Substitutions in an antibody against a bacterial toxin

Our target is a bacterial toxin, with this sequence: MQTSPAIPRREDNPCPSPIAAWQQLMTYLLEKHYGLMLNDTPFCEENVIQEHIDAGITLVNAVNFLVEKYELVRIDRDGFNWQEQSPFLTAVDVLRARRATGLLKA

We start from this antibody Fv, its heavy and light chains each numbered sequentially: VH: QVQLVQSGAEVKKPGASVKVSCKASGYNIALYGHNWMRQAPGQGLEWMGWILGKLKKITYADKFQGRVTFTLDTSISTAYMELSRLRSDDTAVYYCAREGDNPFSAFAYWGQGTLVTVSS VL: DVVMTQSPLSLPVTLGQPASISCRSSQSLVEHRGYYFLHWYLQKPGQSPQLLIYLVSNRASGVPDRFSGSGSGTDFTLKISRVEAEDVGVYYCMQAYAKSSTFGQGTKLEIK

Modelled complex:
């Protein structure tokens, strides 16, 4: 519930296109968790993103297709047996990425 | 506009090696996995393995482990498959294929095939 | 390795009639949180294989809607609602759930 009646209308951030939202989130997730740039993957091409969206594949599953096929390793793991931990992104990872990039409404 | 053009047919003797090229155009060859298949006359398709250049990942099918080598030359946009110690039952059409845009495990773009004949 | 078994291996069909091809895997293909990496290819006479259906049921670009795919677990089916002369060729299913890929033996579709 918005409770700021005396404050000027808050400017909503423009809702980016689905492709632009995927680009921002994937850039963050790949760099933070795998040390990769978007340009290190096929997702740098917009048509690749669009084809995943058109097929109803979630962003987390699209990245996890790469993680499994390309045997990617997380670089942000710590703890006792970090090498045995799952390499996959979770829904929590994506929620944190949305928060960090400002795409919570997207 | 994605295209894969393979080298021409080859005739080899048993014990020799063959190197088949696969020239890619319309995309950055290093970013996509390239799969190699073969098809003996009158037979089905057989997967030989795949290579991804950017991340330096290679998998060879167990049957070909030790006899096959995949390489990429990104400067000329070309993938290579070399099969050594050839036998007559290696006679086949050899295909390269690039993975599709979605999912990466489907082979959406295929070369025209290269017939390799192994005979004494 | 996962073995993919197709049935039938030879499929003569009258033009305009439906066709159905079965593909069975030796183990369940559930990967990536419920996705089946099961794809279908058509190799027309004298041509390279071409992708027909990906992820069980999605038609590749340019594939007519008379082609449909279905299945789960170990059992997958490709259907052609009305066979046309251009549909002649060998149909292959392929699994890619592990790091390796495996083709079925192929089903040769012919017009009788």
């Amino acid at each position: 519930m918005q409770t700021s009646p005396a404050i000027p209308r808050r400017e909503d951030n423009p809702c980016p296109s689905p492709i632009a939202a995927w680009q921002q989130l994937m850039t963050y997730l790949l760099e933070k968790h795998y040390g990769l740039m978007l340009n290190d993957t096929p997702f740098c091409e917009e048509n690749v993103i669009q084809e995943h969206i058109d097929a109803g594949i979630t962003l987390v599953n699209a990245v996890n297709f790469l993680v499994e096929k390309y045997e990617l390793v997380r670089i942000d793991r710590d703890g006792f047996n970090w090498q045995e931990q799952s390499p996959f992104l979770t829904a929590v990872d994506v929620l944190r990425a949305r928060r960090a990039t400002g795409l919570l409404k997207a | 506009q994605v295209q894969l053009v393979q080298s021409g047919a080859e005739v080899k003797k048993p014990g020799a090696s063959v190197k088949v090229s696969c020239k890619a155009s319309g995309y950055n060859i290093a970013l996509y996995g390239h799969n190699w298949m073969r098809q003996a006359p009158g037979q089905g398709l057989e997967w030989m393995g795949w290579i991804l250049g950017k991340l330096k990942k290679i998998t060879y099918a167990d049957k070909f482990q030790g006899r096959v080598t995949f390489t990429l030359d990104t400067s000329i946009s070309t993938a290579y498959m070399e099969l050594s110690r050839l036998r007559s039952d290696d006679t086949a059409v050899y295909y390269c294929a690039r993975e599709g845009d979605n999912p990466f495990s489907a082979f959406a773009y295929w070369g025209q095939g290269t017939l390799v004949t192994v005979s004494s | 390795d996962v073995v993919m078994t197709q049935s039938p291996l030879s499929l003569p069909v009258t033009l305009g009639q439906p066709a159905s091809i079965s593909c069975r895997s030796s183990q369940s293909l559930v990967e990536h949180r419920g996705y089946y990496f099961l794809h279908w290819y058509l190799q027309k006479p004298g041509q390279s294989p071409q992708l027909l259906i990906y992820l069980v049921s999605n038609r590749a670009s340019g594939v007519p809607d008379r082609f449909s795919g279905s299945g789960s677990g170990t059992d997958f089916t490709l259907k052609i609602s009305r066979v046309e002369a251009e549909d002649v060729g060998v149909y292959y299913c392929m699994q890619a759930y592990a790091k390796s890929s495996t083709f079925g033996q192929g089903t040769k579709l012919e017009i009788k």

Nothing here is measured: the structures are computed, and the effect of each substitution is inferred from the predicted interface.

We begin with heavy E99F in CDR-H3 and light Y35M in CDR-L1, and the modelled interaction gets far weaker. In the parent sequence, heavy E99 hydrogen-bonds to target Y70, while light Y35 lies against target I57, N61 and F65. The variant cannot be placed reliably on the toxin, so we cannot say which substitution does the damage. We keep neither.

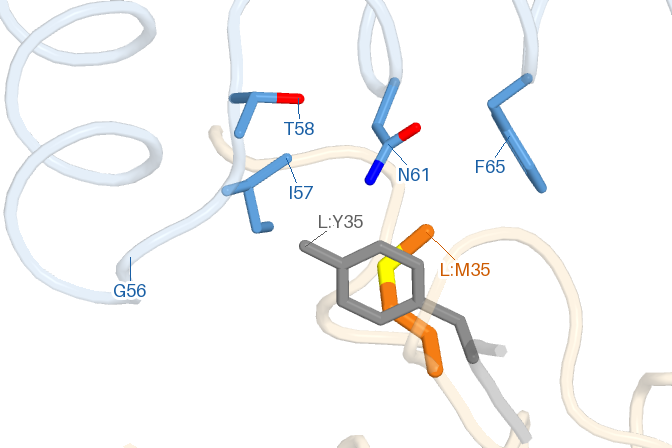
Light Y35M near target I57, N61 and F65, with the old side chain gray, the new one orange and the target's residues blue. Dashes in these pictures mark polar contacts in a single prediction; some don't hold up in repeat predictions, and the text doesn't count them.

Next is light H32K, in CDR-L1, which is predicted to impair binding. The histidine hydrogen-bonds to target E68; the lysine makes that a salt bridge and also reaches target F88. But heavy F104 loses target P42 and F43, and that hydrophobic loss may outweigh the new charge pair. The parent sequence stays.

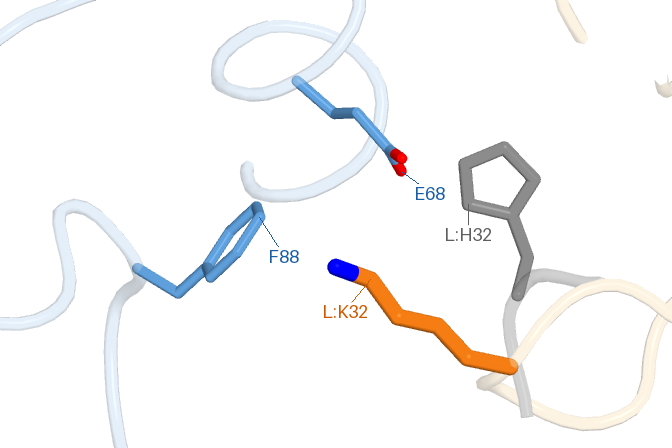
Light H32K beside target E68 and F88, with the old binder laid onto the new pose.

Now we combine heavy G33E in CDR-H1 with heavy E99D, and predicted affinity is higher. The glycine hardly reaches target Y70, whereas the glutamate hydrogen-bonds to it and forms a salt bridge with target K69. Meanwhile, the shorter heavy D99 gives up its position's bond to that tyrosine. An acid that serves both target residues plausibly helps, though this variant cannot separate the two substitutions. Both enter the parent sequence.

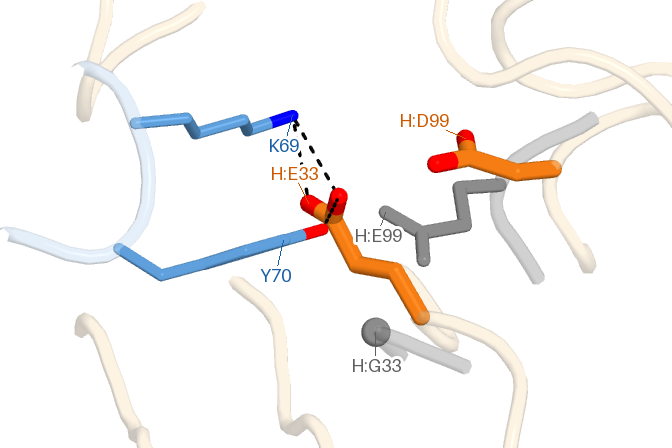
Heavy G33E and E99D with target K69 and Y70.

Heavy N102H in CDR-H3, together with light R33G in CDR-L1, leaves predicted affinity about the same. The histidine keeps the asparagine's contact with target H52 but loses target I57. The glycine gives up a salt bridge to target E68 and contacts with target N64 and F88. Either these matter little, or gains elsewhere, such as a hydrogen bond from heavy S105 to target K69, compensate. Neither is kept.

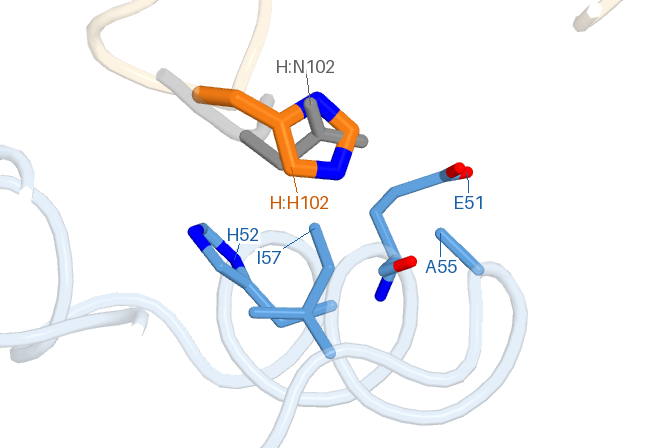
Heavy N102H near target E51, H52, A55 and I57.

Heavy D101A, in CDR-H3, comes out ahead in the prediction. The aspartate hydrogen-bonds to target N47, but in this pose its charge sits close to target E51, another acid. Alanine only brushes that helix, and its neighbours settle differently, heavy N102 reaching target P42 and Y70. Relief of the repulsion in this particular loop arrangement is a reasonable explanation. We carry the alanine forward.

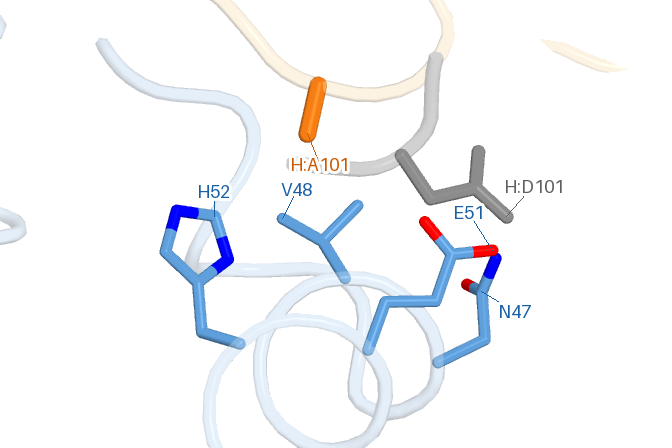
Heavy D101A with target N47, V48, E51 and H52.

With heavy E33R, predicted affinity is far lower. Arginine still rests against target K69 and Y70, but the glutamate's salt bridge and hydrogen bond are gone, and heavy W50 loses both of those target residues too. A positive charge facing a lysine probably unsettles the whole patch. The glutamate stays.

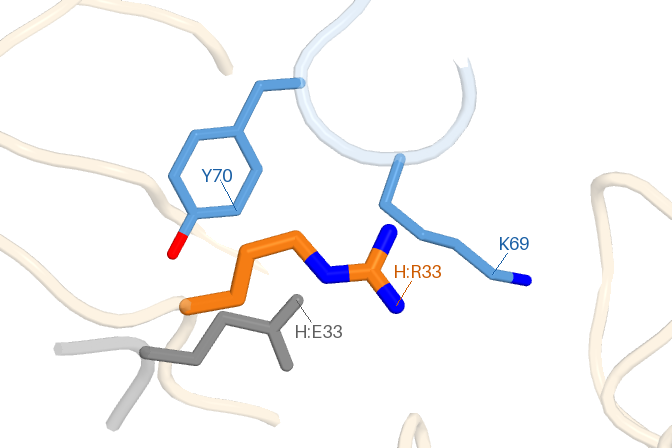
Heavy E33R beside target K69 and Y70.

What about heavy E33D? The modelled interaction gets weaker. Aspartate makes the same kinds of contact with target K69 and Y70 as glutamate, so those alone do not explain the result. Being one carbon shorter, it may force its surroundings to adjust: heavy P103 does lose its backbone hydrogen bond to target K69. Again we keep the glutamate.

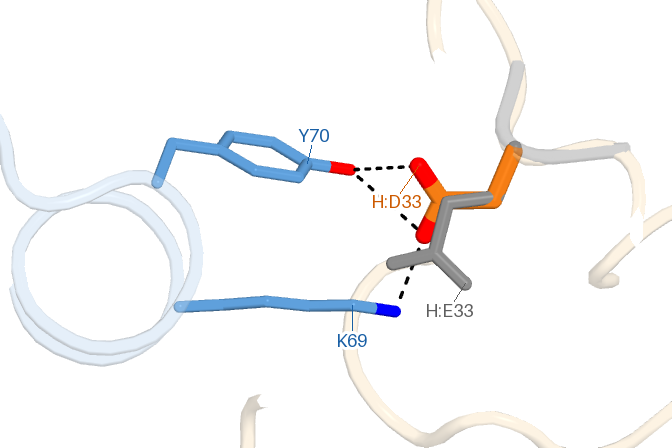
Heavy E33D beside target K69 and Y70.

Heavy Y32F in CDR-H1 and heavy P103L in CDR-H3 are together predicted to improve binding. Phenylalanine keeps the tyrosine's ring contacts with target P42, E45 and V48, while dropping the hydrogen bond to target E45. The proline lies along target F65, L66, K69 and Y70; the leucine instead nestles among target P42, F43, H52 and F65, its backbone hydrogen-bonding to the histidine. A branched, nonpolar side chain should suit that cluster of rings, although the credit belongs to the pair. Both join the parent sequence.

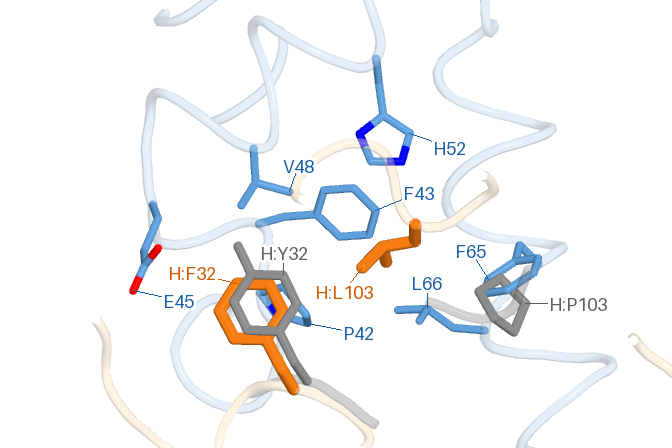
Heavy P103L and Y32F among target P42, F43, E45, V48, H52 and F65, with the old binder laid onto the new pose.

Back in CDR-L1, light Y35F makes no real difference to the prediction. Removing the hydroxyl removes a hydrogen bond to target N61, but the ring still leans on that residue, which suggests the bond adds little. We stay with tyrosine.

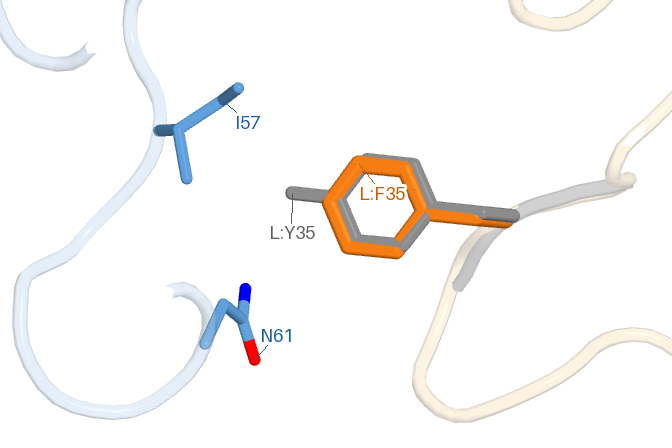
Light Y35F near target I57 and N61.

Light R33N, paired with light Y97L in CDR-L3, comes out level with the parent sequence. The asparagine trades the arginine's contact with target F88 for a hydrogen bond to the backbone of target N61. The tyrosine touches target F65 and hydrogen-bonds to target E68, whereas leucine finds no lasting partner. These light-chain contacts seem exchangeable, and we adopt neither substitution.

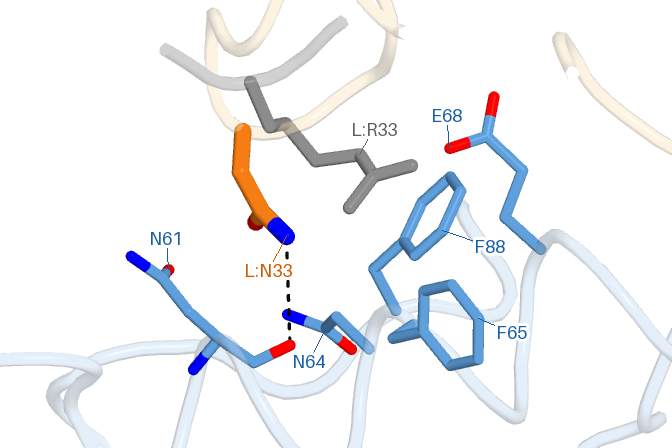
Light R33N with target N61, N64, F65, E68 and F88.

Now take heavy L55R in CDR-H2 with heavy N102M. This variant falls behind in the prediction. Heavy L55 spans target L36 and Y70; arginine loses the former and hydrogen-bonds to the backbone of the latter. Heavy N102 sits by target E51, but methionine goes to target P42, K69 and Y70. The pose shifts, and heavy E33 and W50 lose interactions with target Y70. Crowding around that tyrosine may be the cause, and either substitution could contribute. Both are dropped.

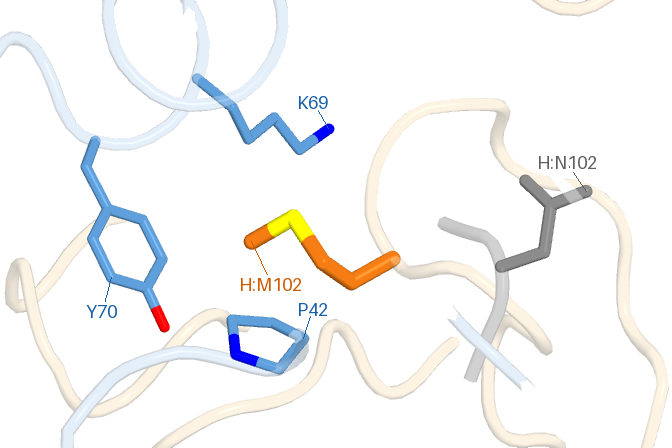
Heavy N102M near target P42, K69 and Y70, with the old binder laid onto the new pose.

With light Y97K and A98Q, neighbours in CDR-L3, the modelled interaction is about as strong as before. Lysine loses the tyrosine's contacts with target F65 and E68, and forms no stable salt bridge despite the nearby acid. Glutamine just grazes target K69, where alanine had no consistent contact. The parent sequence stands.

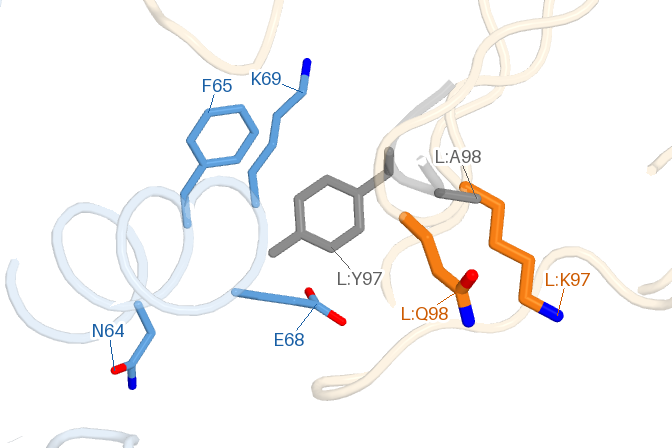
Light Y97K and A98Q with target N64, F65, E68 and K69.

In the same loop, light Y97M with light K99N leaves predicted affinity essentially unchanged. Methionine does not hold the tyrosine's contacts, and asparagine gives up the lysine's salt bridge to target E71, only skimming target K69. Salt bridges open to water often contribute little, which could be the case here. Neither goes forward.

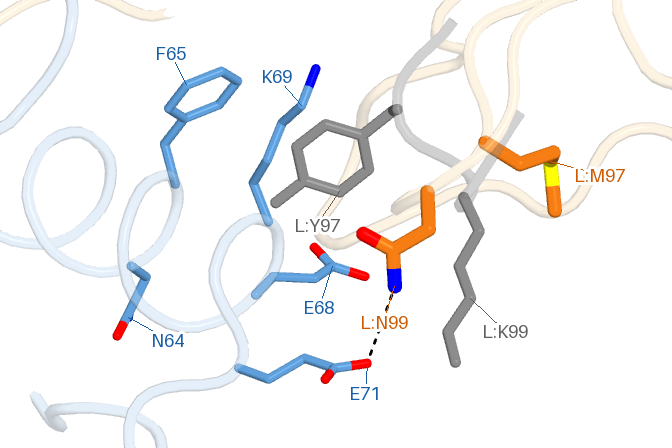
Light Y97M and K99N with target F65, E68, K69 and E71.

Light Y97T on its own is predicted neither to improve nor to impair binding. Threonine lets go of target F65 and E68 and scarcely reaches target K69. With leucine, lysine, methionine and threonine all tolerated, we can infer that the tyrosine is dispensable, however well connected it looks. It remains, since replacing it gains nothing.

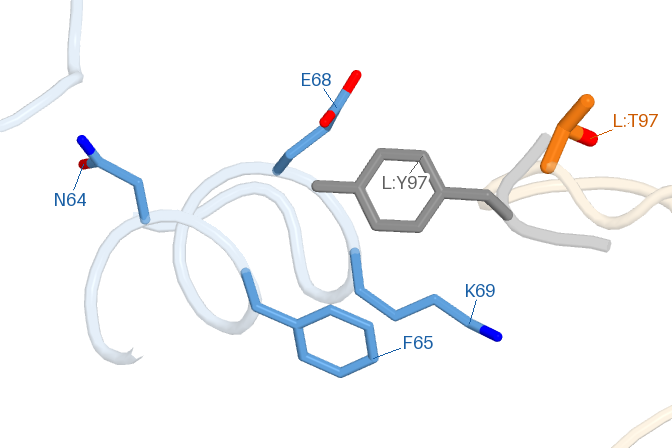
Light Y97T near target N64, F65, E68 and K69.

Heavy L55D together with heavy A101I makes the modelled interaction much weaker. Aspartate loses the leucine's hold on target L36 and Y70, and isoleucine touches target E51 but no longer target V48. The pose moves, and heavy E33 loses its hydrogen bond to target Y70. A charge at a nonpolar patch, extra bulk against the helix, or both could be responsible. We keep neither.

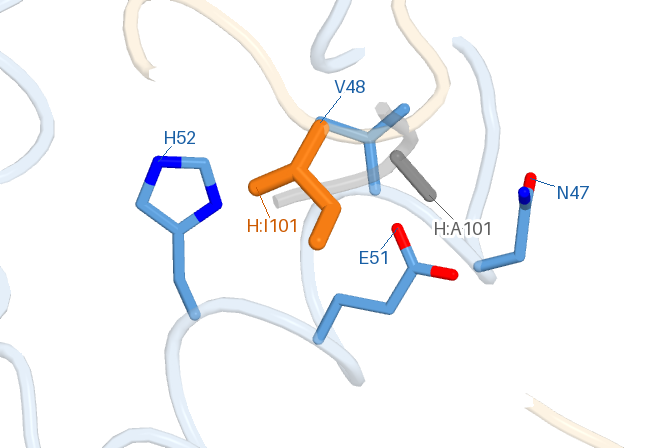
Heavy A101I with target N47, V48, E51 and H52.

Heavy L103H comes out far behind in the prediction. Of the leucine's partners, histidine retains only target F43; it picks up target L66 but loses target P42, H52 and F65, along with the backbone hydrogen bond. A flat, polar ring apparently fits this largely hydrophobic site poorly. Leucine stays.

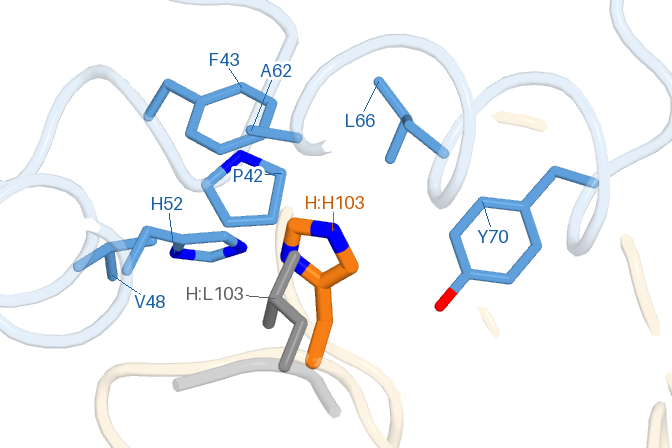
Heavy L103H among target P42, F43, H52 and L66.

Heavy A101F is predicted to impair binding severely. Alanine sits against target V48 and E51, while phenylalanine lies against target E51 and H52. At the same time, heavy L103 loses both its contact and its backbone hydrogen bond with target H52. The large ring seems to displace a more useful neighbour, so we retain alanine.

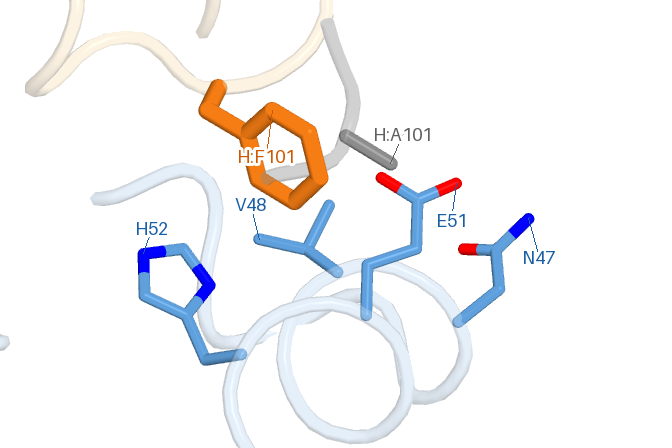
Heavy A101F with target N47, V48, E51 and H52.

Heavy A101D restores the starting residue, and predicted affinity is about the same. Aspartate keeps the alanine's contacts with target V48 and E51 and regains the hydrogen bond to target N47. Recall that removing it helped earlier. Now, with heavy F32 and L103 present, its charge no longer appears close to that of target E51, so the penalty probably depends on how the loop sits. The alanine is kept.

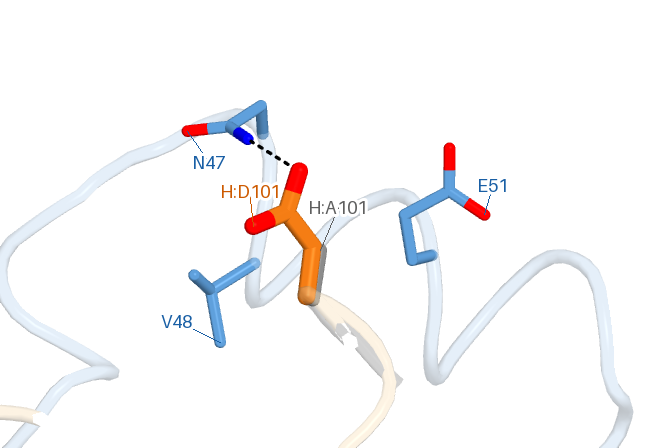
Heavy A101D with target N47, V48 and E51.

The best design overall therefore carries heavy Y32F, G33E, E99D, D101A and P103L, with the light chain unchanged. It comes out far ahead of the start in the prediction, and its interface is modelled with confidence. Here is its sequence: VH: QVQLVQSGAEVKKPGASVKVSCKASGYNIALFEHNWMRQAPGQGLEWMGWILGKLKKITYADKFQGRVTFTLDTSISTAYMELSRLRSDDTAVYYCARDGANLFSAFAYWGQGTLVTVSS VL: DVVMTQSPLSLPVTLGQPASISCRSSQSLVEHRGYYFLHWYLQKPGQSPQLLIYLVSNRASGVPDRFSGSGSGTDFTLKISRVEAEDVGVYYCMQAYAKSSTFGQGTKLEIK

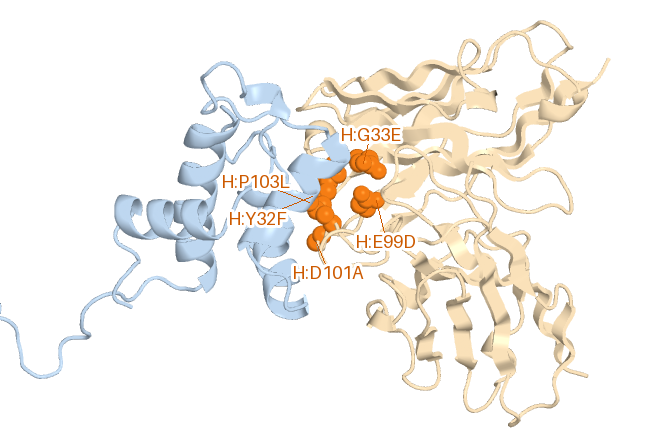
The whole final complex, with the target pale blue, the binder pale orange and the side chains that differ from the start as orange spheres.

So what does this toxin want from a binder? The predictions favor two heavy-chain anchors. One is an acid at heavy 33, preferably glutamate, engaging target K69 and Y70, with heavy W50, L52 and L55 gathered around the tyrosine. The other is a nonpolar side chain, here leucine, at heavy 103, among target P42, F43, H52 and F65, with heavy F104 alongside. Heavy 101 does best when small: alanine, or aspartate if its charge stays clear of target E51. The light chain is more permissive at positions 33 and 97 to 99, though histidine is preferred to lysine at light 32.

The predictions argue against a positive charge at heavy 33, a polar ring at heavy 103 and bulk at heavy 101. Charged residues at heavy 55 also look unfavorable, though we see them only in combination. And they favor preserving the two anchors over adding a hydrogen bond or salt bridge somewhere else.